Designing a minibinder for a Streptomyces aminoglycoside adenylyltransferase domain-containing protein

An arginine on one of the target's helices stood out at this site, offering a positive charge, hydrogen-bond donors and a long aliphatic stem. Further along lay a mostly hydrophobic surface and a strand with exposed backbone. The target was an aminoglycoside adenylyltransferase domain-containing protein from Streptomyces, and the binder had 63 residues in two helices. Every structure and binding effect here was computed, not measured.

Target sequence: MSAATGAGGTDGAAGAAGPPVSVRRVLPDLLTAVAPPVGERLIGVWLYGSAVTGSFDRGVSDIDVLIGIEGELDLDTDELAAAHAQILRAHPGFRDRLDLTCAPAAALSGGLLHPLFVVSPGEPPHTVRVAPRWALTRALVRETGLTLAGRPAREALAPADAGEVRLALVDSVAELRRRAPGVRHRGGHAYVVLTACRALRALTAGELADKGEAAAWTAERWPRLRPLLAAALVWRRTQAVRDETPLPAELVPLLGELLDLAAAAAVAEETHSERKHHRGARDR

Starting binder: MTRRRRRRRRRRRRALWFLLQAFQNRVEDYLTGDGDYSEDDLEALLEFADALLREIRRVRRED

Backbone model:
């Protein structure tokens, strides 16, 4: 998941329907670079995130790409990492702004624990195992992804039902709380803050919104969080993934408050769903 | 020509196939638009067409 997922409303975007010029120039080089390691196992290559939703902020927003492959993730991951580096050598303006994930068929179908190859902004290439929270990415790509090669996203990726989305949001909040103490740069703090806002809105109001809309929604309901939310949006816009300046002391308790709100919403959702499920089954 | 050399050549040439699909998808987007087709869609076609030409030339040089 890209830490730099865009805020709403930007100048210079090519329009809501298509990727901006700067992104379009990367895409052929991206396909050229990933084609050899992916080879005949291609299920699809999908562009998603702000580049396709029209909220792309020129100079700041990430390019988010998902590659699906048949079988298991047993490609040479060094070759995939080299492909990522090759793309950035051709397009240095996207340093720390190219988010590339390669997923096996089982992950696209909703399977947990399968390995994913990931290069996220501010992190070295690595492998992670599919956790419940990844269903949010799978759903986003399925619903909004632009197919560059292979099968259309809506055909290749399994839908996520409301239960799976709720579990993903709960898992996302748990992960954010676990990661937050170890975050060392302002881009990472921005990721935690904005992702928490999105989860909080979704768990509280049932609306999965983009991160900018979720931040605005949160600011309206908890105005004391506004300094934290404003800072996070600035850090995201300024590509602060290498800025290791400590979180300002006055924002530390606000981050704690935001994470506590999201956690409370997640606990309430789990308790409500569990009680309702057991009562319904037993009362019949 | 060994089997390993043929496989390596096919892997390198897979870029033509990926780029062709991208071009085709952009053509389909253009043809199925509601009459609200944007200049951006035409520019996307041009970017992939240029990339196809460059890749064909690269393949020629490697042969």
């Amino acid at each position: 998941m890209s830490a730099a997922t865009g805020a709403g409303g930007t100048d210079g975007a090519a329009g809501a329907a298509g990727p901006p010029v700067s992104v379009r120039r990367v895409l052929p080089d991206l396909l050229t670079a990933v084609a050899p390691p992916v080879g005949e196992r291609l299920i699809g290559v999908w562009l998603y995130g702000s580049a396709v939703t029209g909220s792309f902020d020129r100079g700041v927003s990430d390019i988010d790409v998902l590659i699906g492959i048949e079988g298991e993730l047993d490609l040479d991951t060094d070759e995939l990492a080299a492909a990522h580096a090759q793309i950035l050598r051709a397009h240095p303006g996207f340093r720390d702004r190219l988010d590339l994930t390669c997923a096996p068929a089982a992950a696209l179908s909703g399977g947990l624990l399968h390995p994913l190859f990931v290069v996220s902004p501010g992190e070295p290439p690595h492998t992670v195992r599919v956790a419940p929270r990844w269903a949010l990415t799978r759903a986003l790509v399925r619903e909004t992804g632009l197919t560059l090669a292979g099968r259309p996203a809506r055909e290749a990726l399994a839908p996520a039902d409301a239960g799976e989305v709720r579990l993903a949001l709960v898992d996302s909040v748990a992960e954010l709380r676990r990661r937050a103490p170890g975050v060392r740069h302002r881009g990472g703090h921005a990721y935690v803050v904005l992702t928490a806002c999105r989860a909080l809105r979704a768990l509280t109001a049932g609306e999965l919104a983009d991160k900018g809309e979720a931040a605005a929604w949160t600011a309206e309901r908890w105005p004391r969080l506004r300094p934290l939310l404003a800072a996070a949006l600035v850090w995201r816009r300024t590509q602060a993934v290498r800025d290791e300046t400590p979180l300002p002391a006055e924002l530390v308790p606000l981050l704690g408050e935001l994470l506590d709100l999201a956690a409370a919403a997640a606990v309430a959702e789990e308790t409500h769903s569990e009680r309702k499920h057991h009562r319904g089954a037993r009362d019949r | 020509m060994t089997r390993r050399r043929r496989r390596r050549r096919r892997r390198r040439r897979r870029a033509l196939w990926f780029l062709l699909q991208a071009f085709q998808n952009r053509v389909e987007d253009y043809l199925t638009g509601d009459g609200d087709y944007s200049e951006d869609d035409l520019e996307a076609l041009l970017e992939f067409a240029d990339a196809l030409l460059r890749e064909i030339r690269r393949v020629r040089r490697e042969d």

Changes always refer to the binder. Each trial was built on and compared with the template, meaning the best design up to that point.

1. The R14K, A15H, A22M variant's predicted affinity fell sharply, and it could not be placed reliably. On the binder's first helix, R14 had hydrogen-bonded to the backbone of target G39, A15 had rested on target T32, and A22 had made a backbone-to-backbone hydrogen bond with target L148. Larger side chains at those alanines may have held the helix off the surface, though no single change could be blamed.

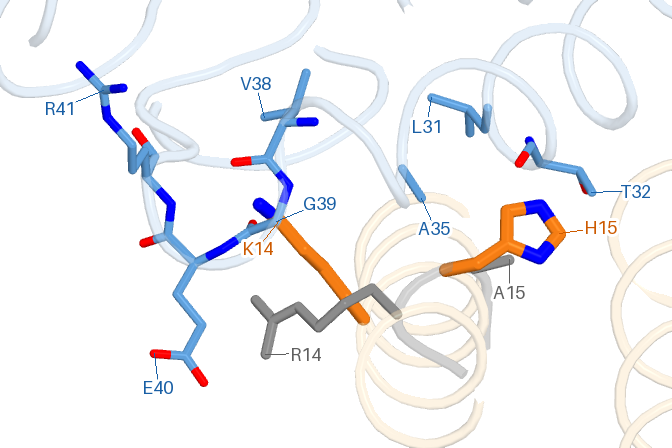
R14K and A15H, laid onto the template's pose near target T32, A35 and G39, with old side chains gray, new ones orange and target residues blue. Only one of the repeated predictions is pictured each time, with dashes for its possible hydrogen bonds; the text goes by what most predictions agree on, which may be fewer bonds.

2. With E47M and A51F on the second helix, modelled binding appeared greatly diminished, leaving no dependable placement. Binder E47 had formed a salt bridge with target R25, and A51 had sat against target P28. Methionine removed the charge, and phenylalanine may have been too bulky beside the proline.

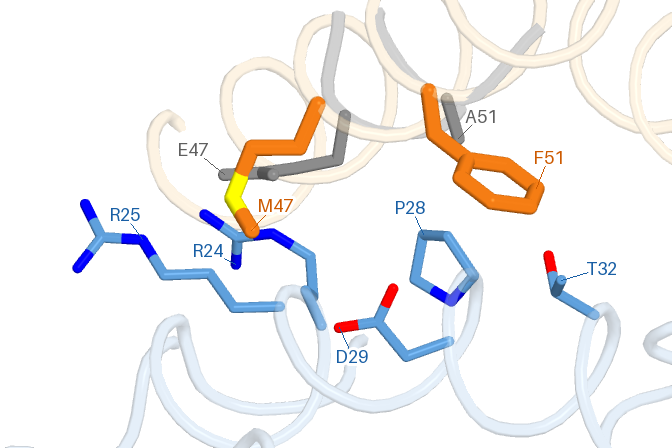
E47M and A51F, laid onto the template's pose near target R24, R25 and P28.

3. The F18A, D40Q variant was predicted to bind far worse, and its position became uncertain. Binder F18 had nestled among target L31, A35, V38, L42 and A149, a hydrophobic patch that alanine would leave largely uncovered. Glutamine also could not keep the salt bridge from binder D40 to target R24.

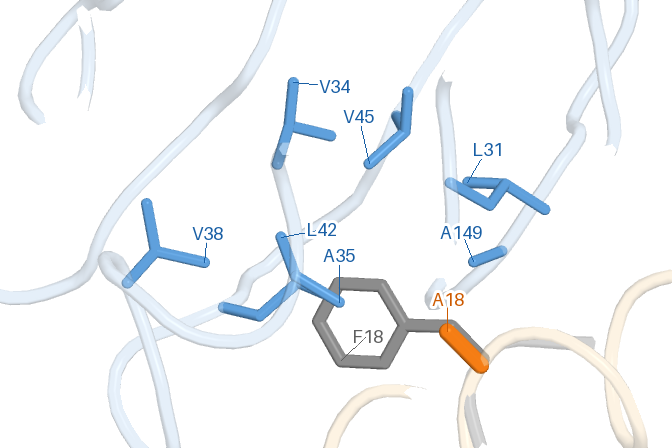
F18A with target L31, A35, V38, L42 and A149.

4. According to the model, D40N with A44T likely enhanced binding. Binder N40 traded the salt bridge for a hydrogen bond to target R24 and added hydrogen bonds to the backbone of target G18 and P19. Binder T44 lay against that arginine as alanine had, and E47 now touched it too. An amide can both donate and accept hydrogen bonds, which may have suited this loop. The pair became part of the template.

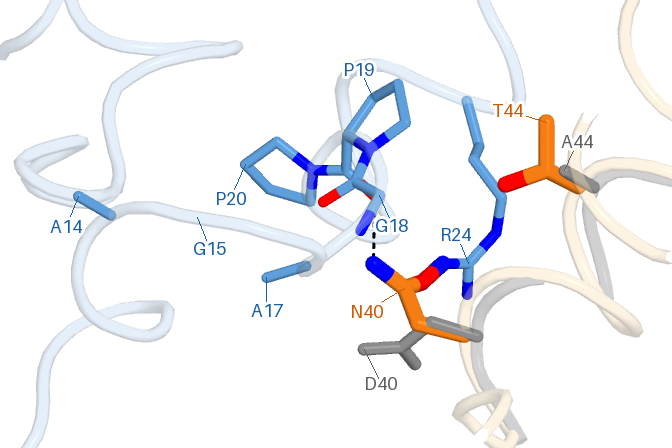
D40N and A44T with target G18, P19 and R24.

5. For F18W with A51S, the computed verdict was a badly impaired binder, with no trustworthy pose. Tryptophan may have been too large for the hydrophobic patch that binder F18 occupied, while serine put a polar hydroxyl where A51 had met the nonpolar ring of target P28. Either could have been responsible.

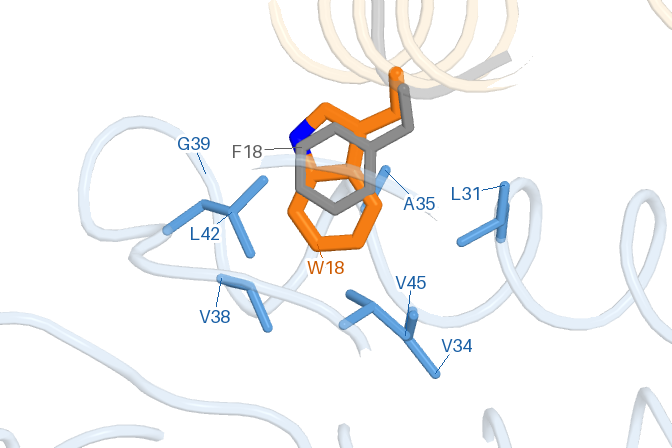
F18W with target L31, A35, V38 and L42.

6. Swapping in F18L and F48G left a much weaker predicted binder that the model could not position. Leucine kept the hydrophobic character of binder F18 but lacked its broad ring. Glycine removed the side chain with which F48 had covered target L27, P28 and L31, and it also tends to destabilize helices.

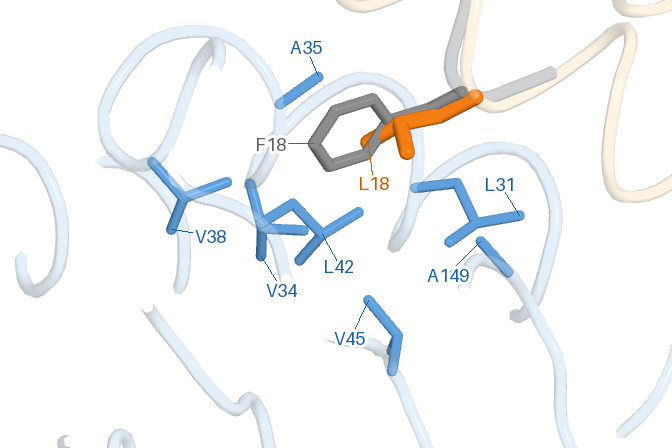
F18L with target L31, A35, V38, L42 and A149.

7. The Q21W, N25I variant's computed affinity dropped steeply. Binder Q21 and N25 had hydrogen-bonded to the backbone of target G150 and T147, respectively. W21 instead leaned on target L42 and G150, and I25 on target A149, with neither bond retained. Binder F18 also lost touch with target L31 and A149, and binder L19 with target L31, suggesting that the first helix had shifted.

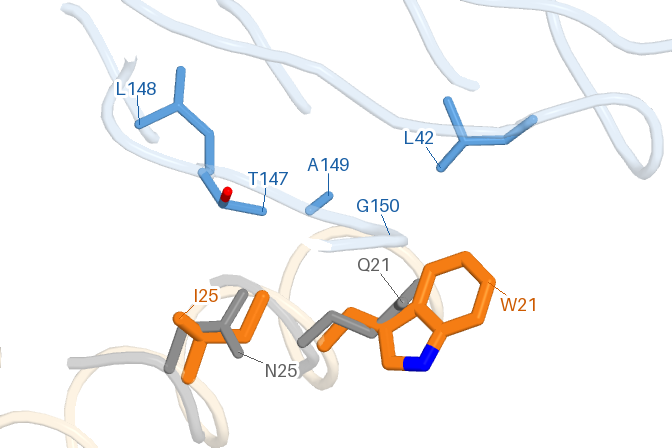
Q21W and N25I with target L42, T147, A149 and G150.

8. In the presence of F18V, N25D and E55D, predicted binding appeared much reduced. Of the hydrophobic patch, binder V18 reached only target A35. D25 lost the bond to target T147 and only grazed target L148, plausibly because a carboxylate cannot donate to a backbone carbonyl. Binder position 55 stayed marginal to target T32. Binder Q21 and A22 lost their bonds to the target backbone too, and gains elsewhere, including a salt bridge from binder R7 to target E79, did not compensate.

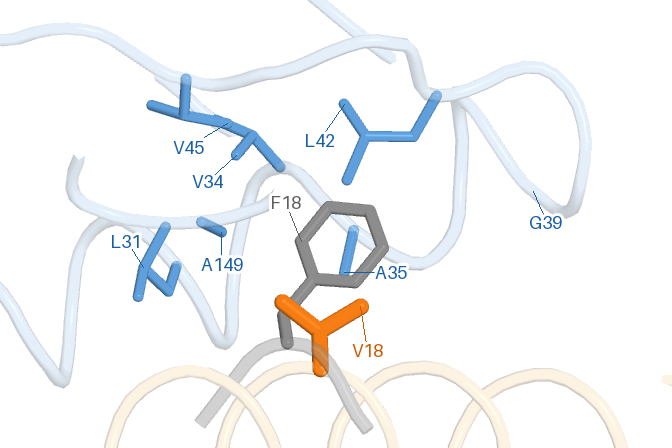
F18V with target L31, A35, L42 and A149.

9. The N25Y, F48Y variant was expected to bind far worse, and no convincing complex emerged. At binder position 25, a large ring replaced the small amide that had bonded to the backbone of target T147. At position 48, tyrosine brought a hydroxyl to the nonpolar surface of target L27, P28 and L31. Crowding or a buried polar group could have explained the loss.

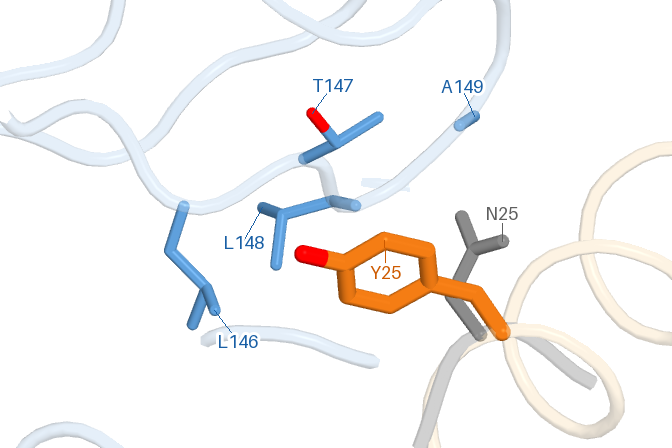
N25Y, laid onto the template's pose near target L146, T147, L148 and A149.

10. By the model's account, W17R with Y37R likely strengthened binding. Neither binder aromatic had made lasting contact with the target, and the arginines only brushed it, R17 at target E40 and R37 at target A16. Binder R14 picked up a hydrogen bond to the backbone of target P36 but left target E40, and binder L19 left target L31. These small shifts did not clearly explain the gain. Both changes were carried forward.

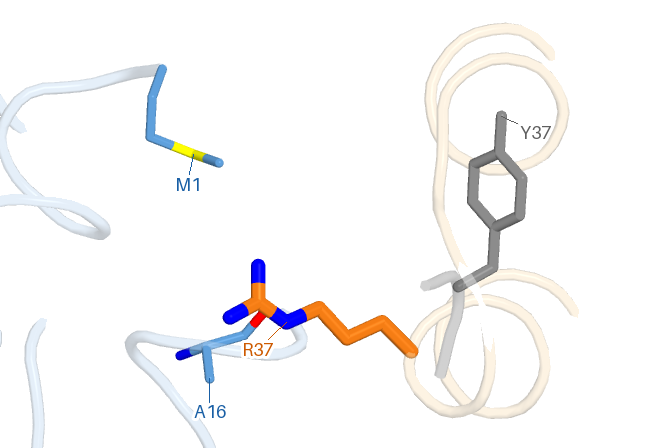
Y37R with target M1 and A16.

11. For Q21M with T32V, the predicted verdict was a roughly equivalent binder. Binder M21 gave up the hydrogen bond to target G150, kept contact with target A149 and reached target L42, so hydrophobic packing may have offset the lost bond. Binder position 32 stayed off the interface. The template was unchanged.

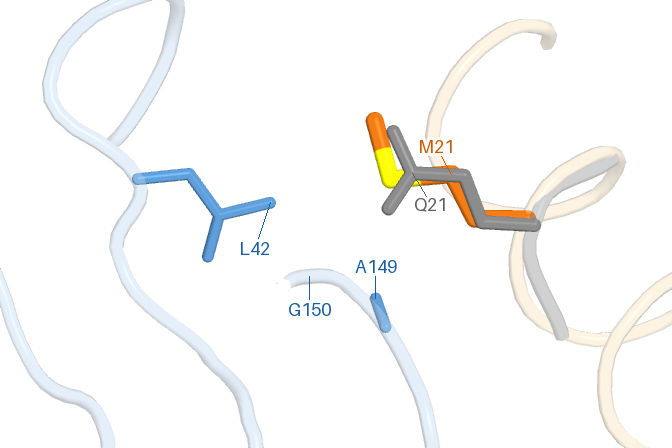
Q21M with target L42, A149 and G150.

12. Swapping in R14A, Q21M and E47F gave a stronger predicted binder. Binder A14 kept only the contact with target A35, and M21 again met target L42 and A149. F47 lay against target R24 and R25, as glutamate had, and extended to target V21. Binder E43 gained a salt bridge to target R24, which N40 now hydrogen-bonded through its backbone. A ring resting on arginine stems and a valine was a plausible source of the gain, but it was not tested alone. All three changes entered the template.

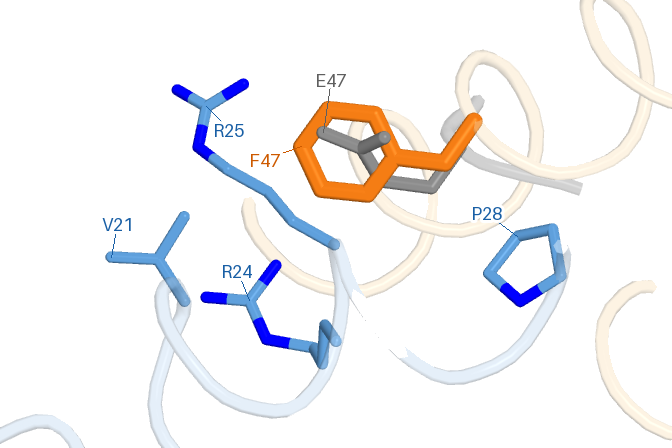
E47F with target V21, R24, R25 and P28.

13. The F48L, R61A variant's modelled affinity decreased greatly, and its placement became unreliable. Binder R61 had made no persistent target contact, so suspicion fell on position 48, where leucine may have been unable to span target L27, P28 and L31 as phenylalanine had.

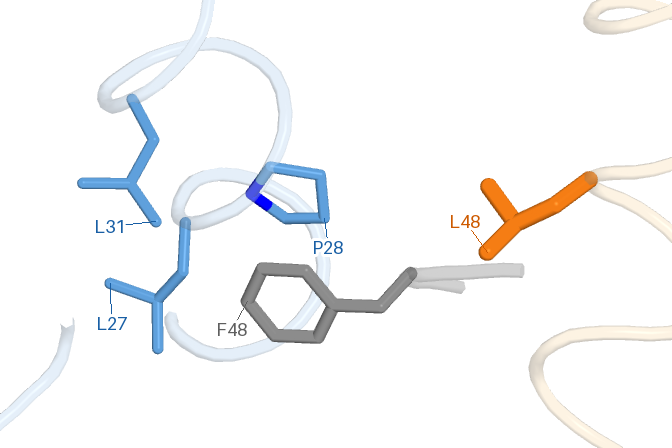
F48L, laid onto the template's pose near target L27, P28 and L31.

14. With A22G and F48L, computed binding appeared severely diminished, again without a credible pose. Glycine could in principle keep binder A22's backbone bond to target L148, but might have loosened the helix. A second loss involving F48L strengthened the case for phenylalanine there.

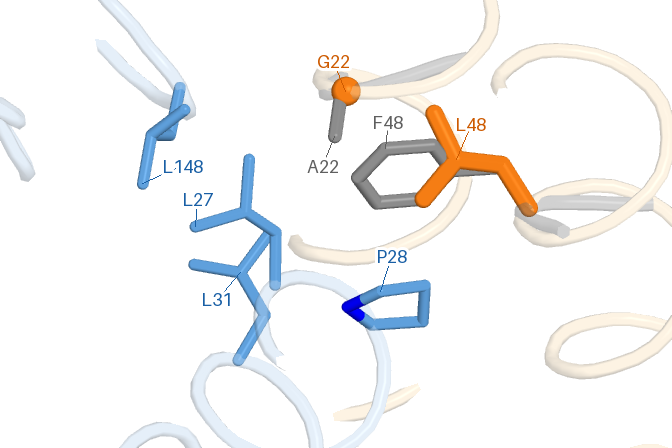
F48L and A22G, laid onto the template's pose near target L27, P28, L31 and L148.

15. The R8Q, D41L variant was predicted to bind worse. Neither binder position made steady contact with the target before or after, so the contacts offered no explanation. The template stayed as it was.

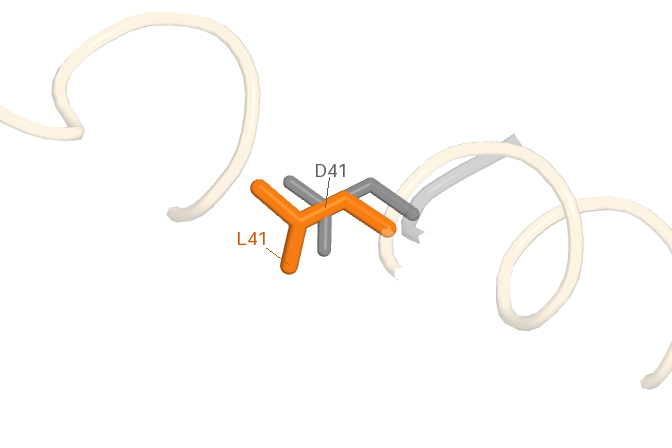
D41L, with no target residue close enough to be drawn.

The best design came from trial 12 and carried R14A, W17R, Q21M, Y37R, D40N, A44T and E47F. It was predicted to bind far better than the start, with a confidently modelled interface.

Final binder: MTRRRRRRRRRRRAALRFLLMAFQNRVEDYLTGDGDRSENDLETLLFFADALLREIRRVRRED

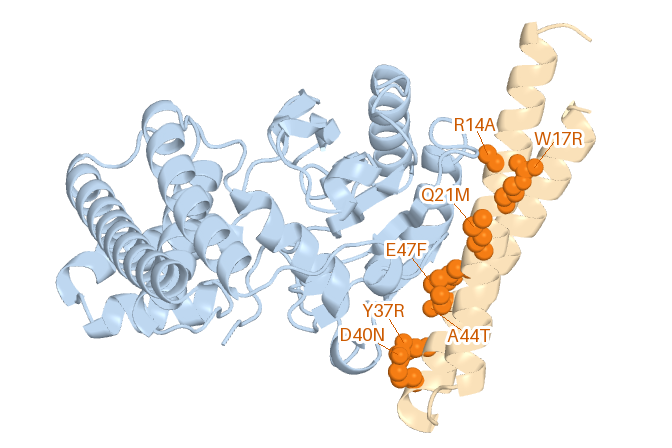
The whole final complex, with the target pale blue, the binder pale orange and side chains that differ from the start as orange spheres.

The predictions favored phenylalanine at binder position 18, against target L31, A35, V38 and L42, and at 48, over target L27, P28 and L31. Along the target strand, they favored binder A22, N25 and R26 hydrogen-bonding to the backbone of T147 and L148, with methionine or glutamine acceptable at binder position 21. Target R24 was best served by a mix of polar and packing partners, namely binder N40, E43, T44 and F47. Salt bridges from binder R7 and R11 to target E79, and from binder R54 to target D29, completed the edges.

The things to avoid were replacing binder F18, F48 or N25, and enlarging binder A15, A22 or A51. Every variant that did so had much weaker predicted binding, although each carried more than one change, so these preferences remained inferences.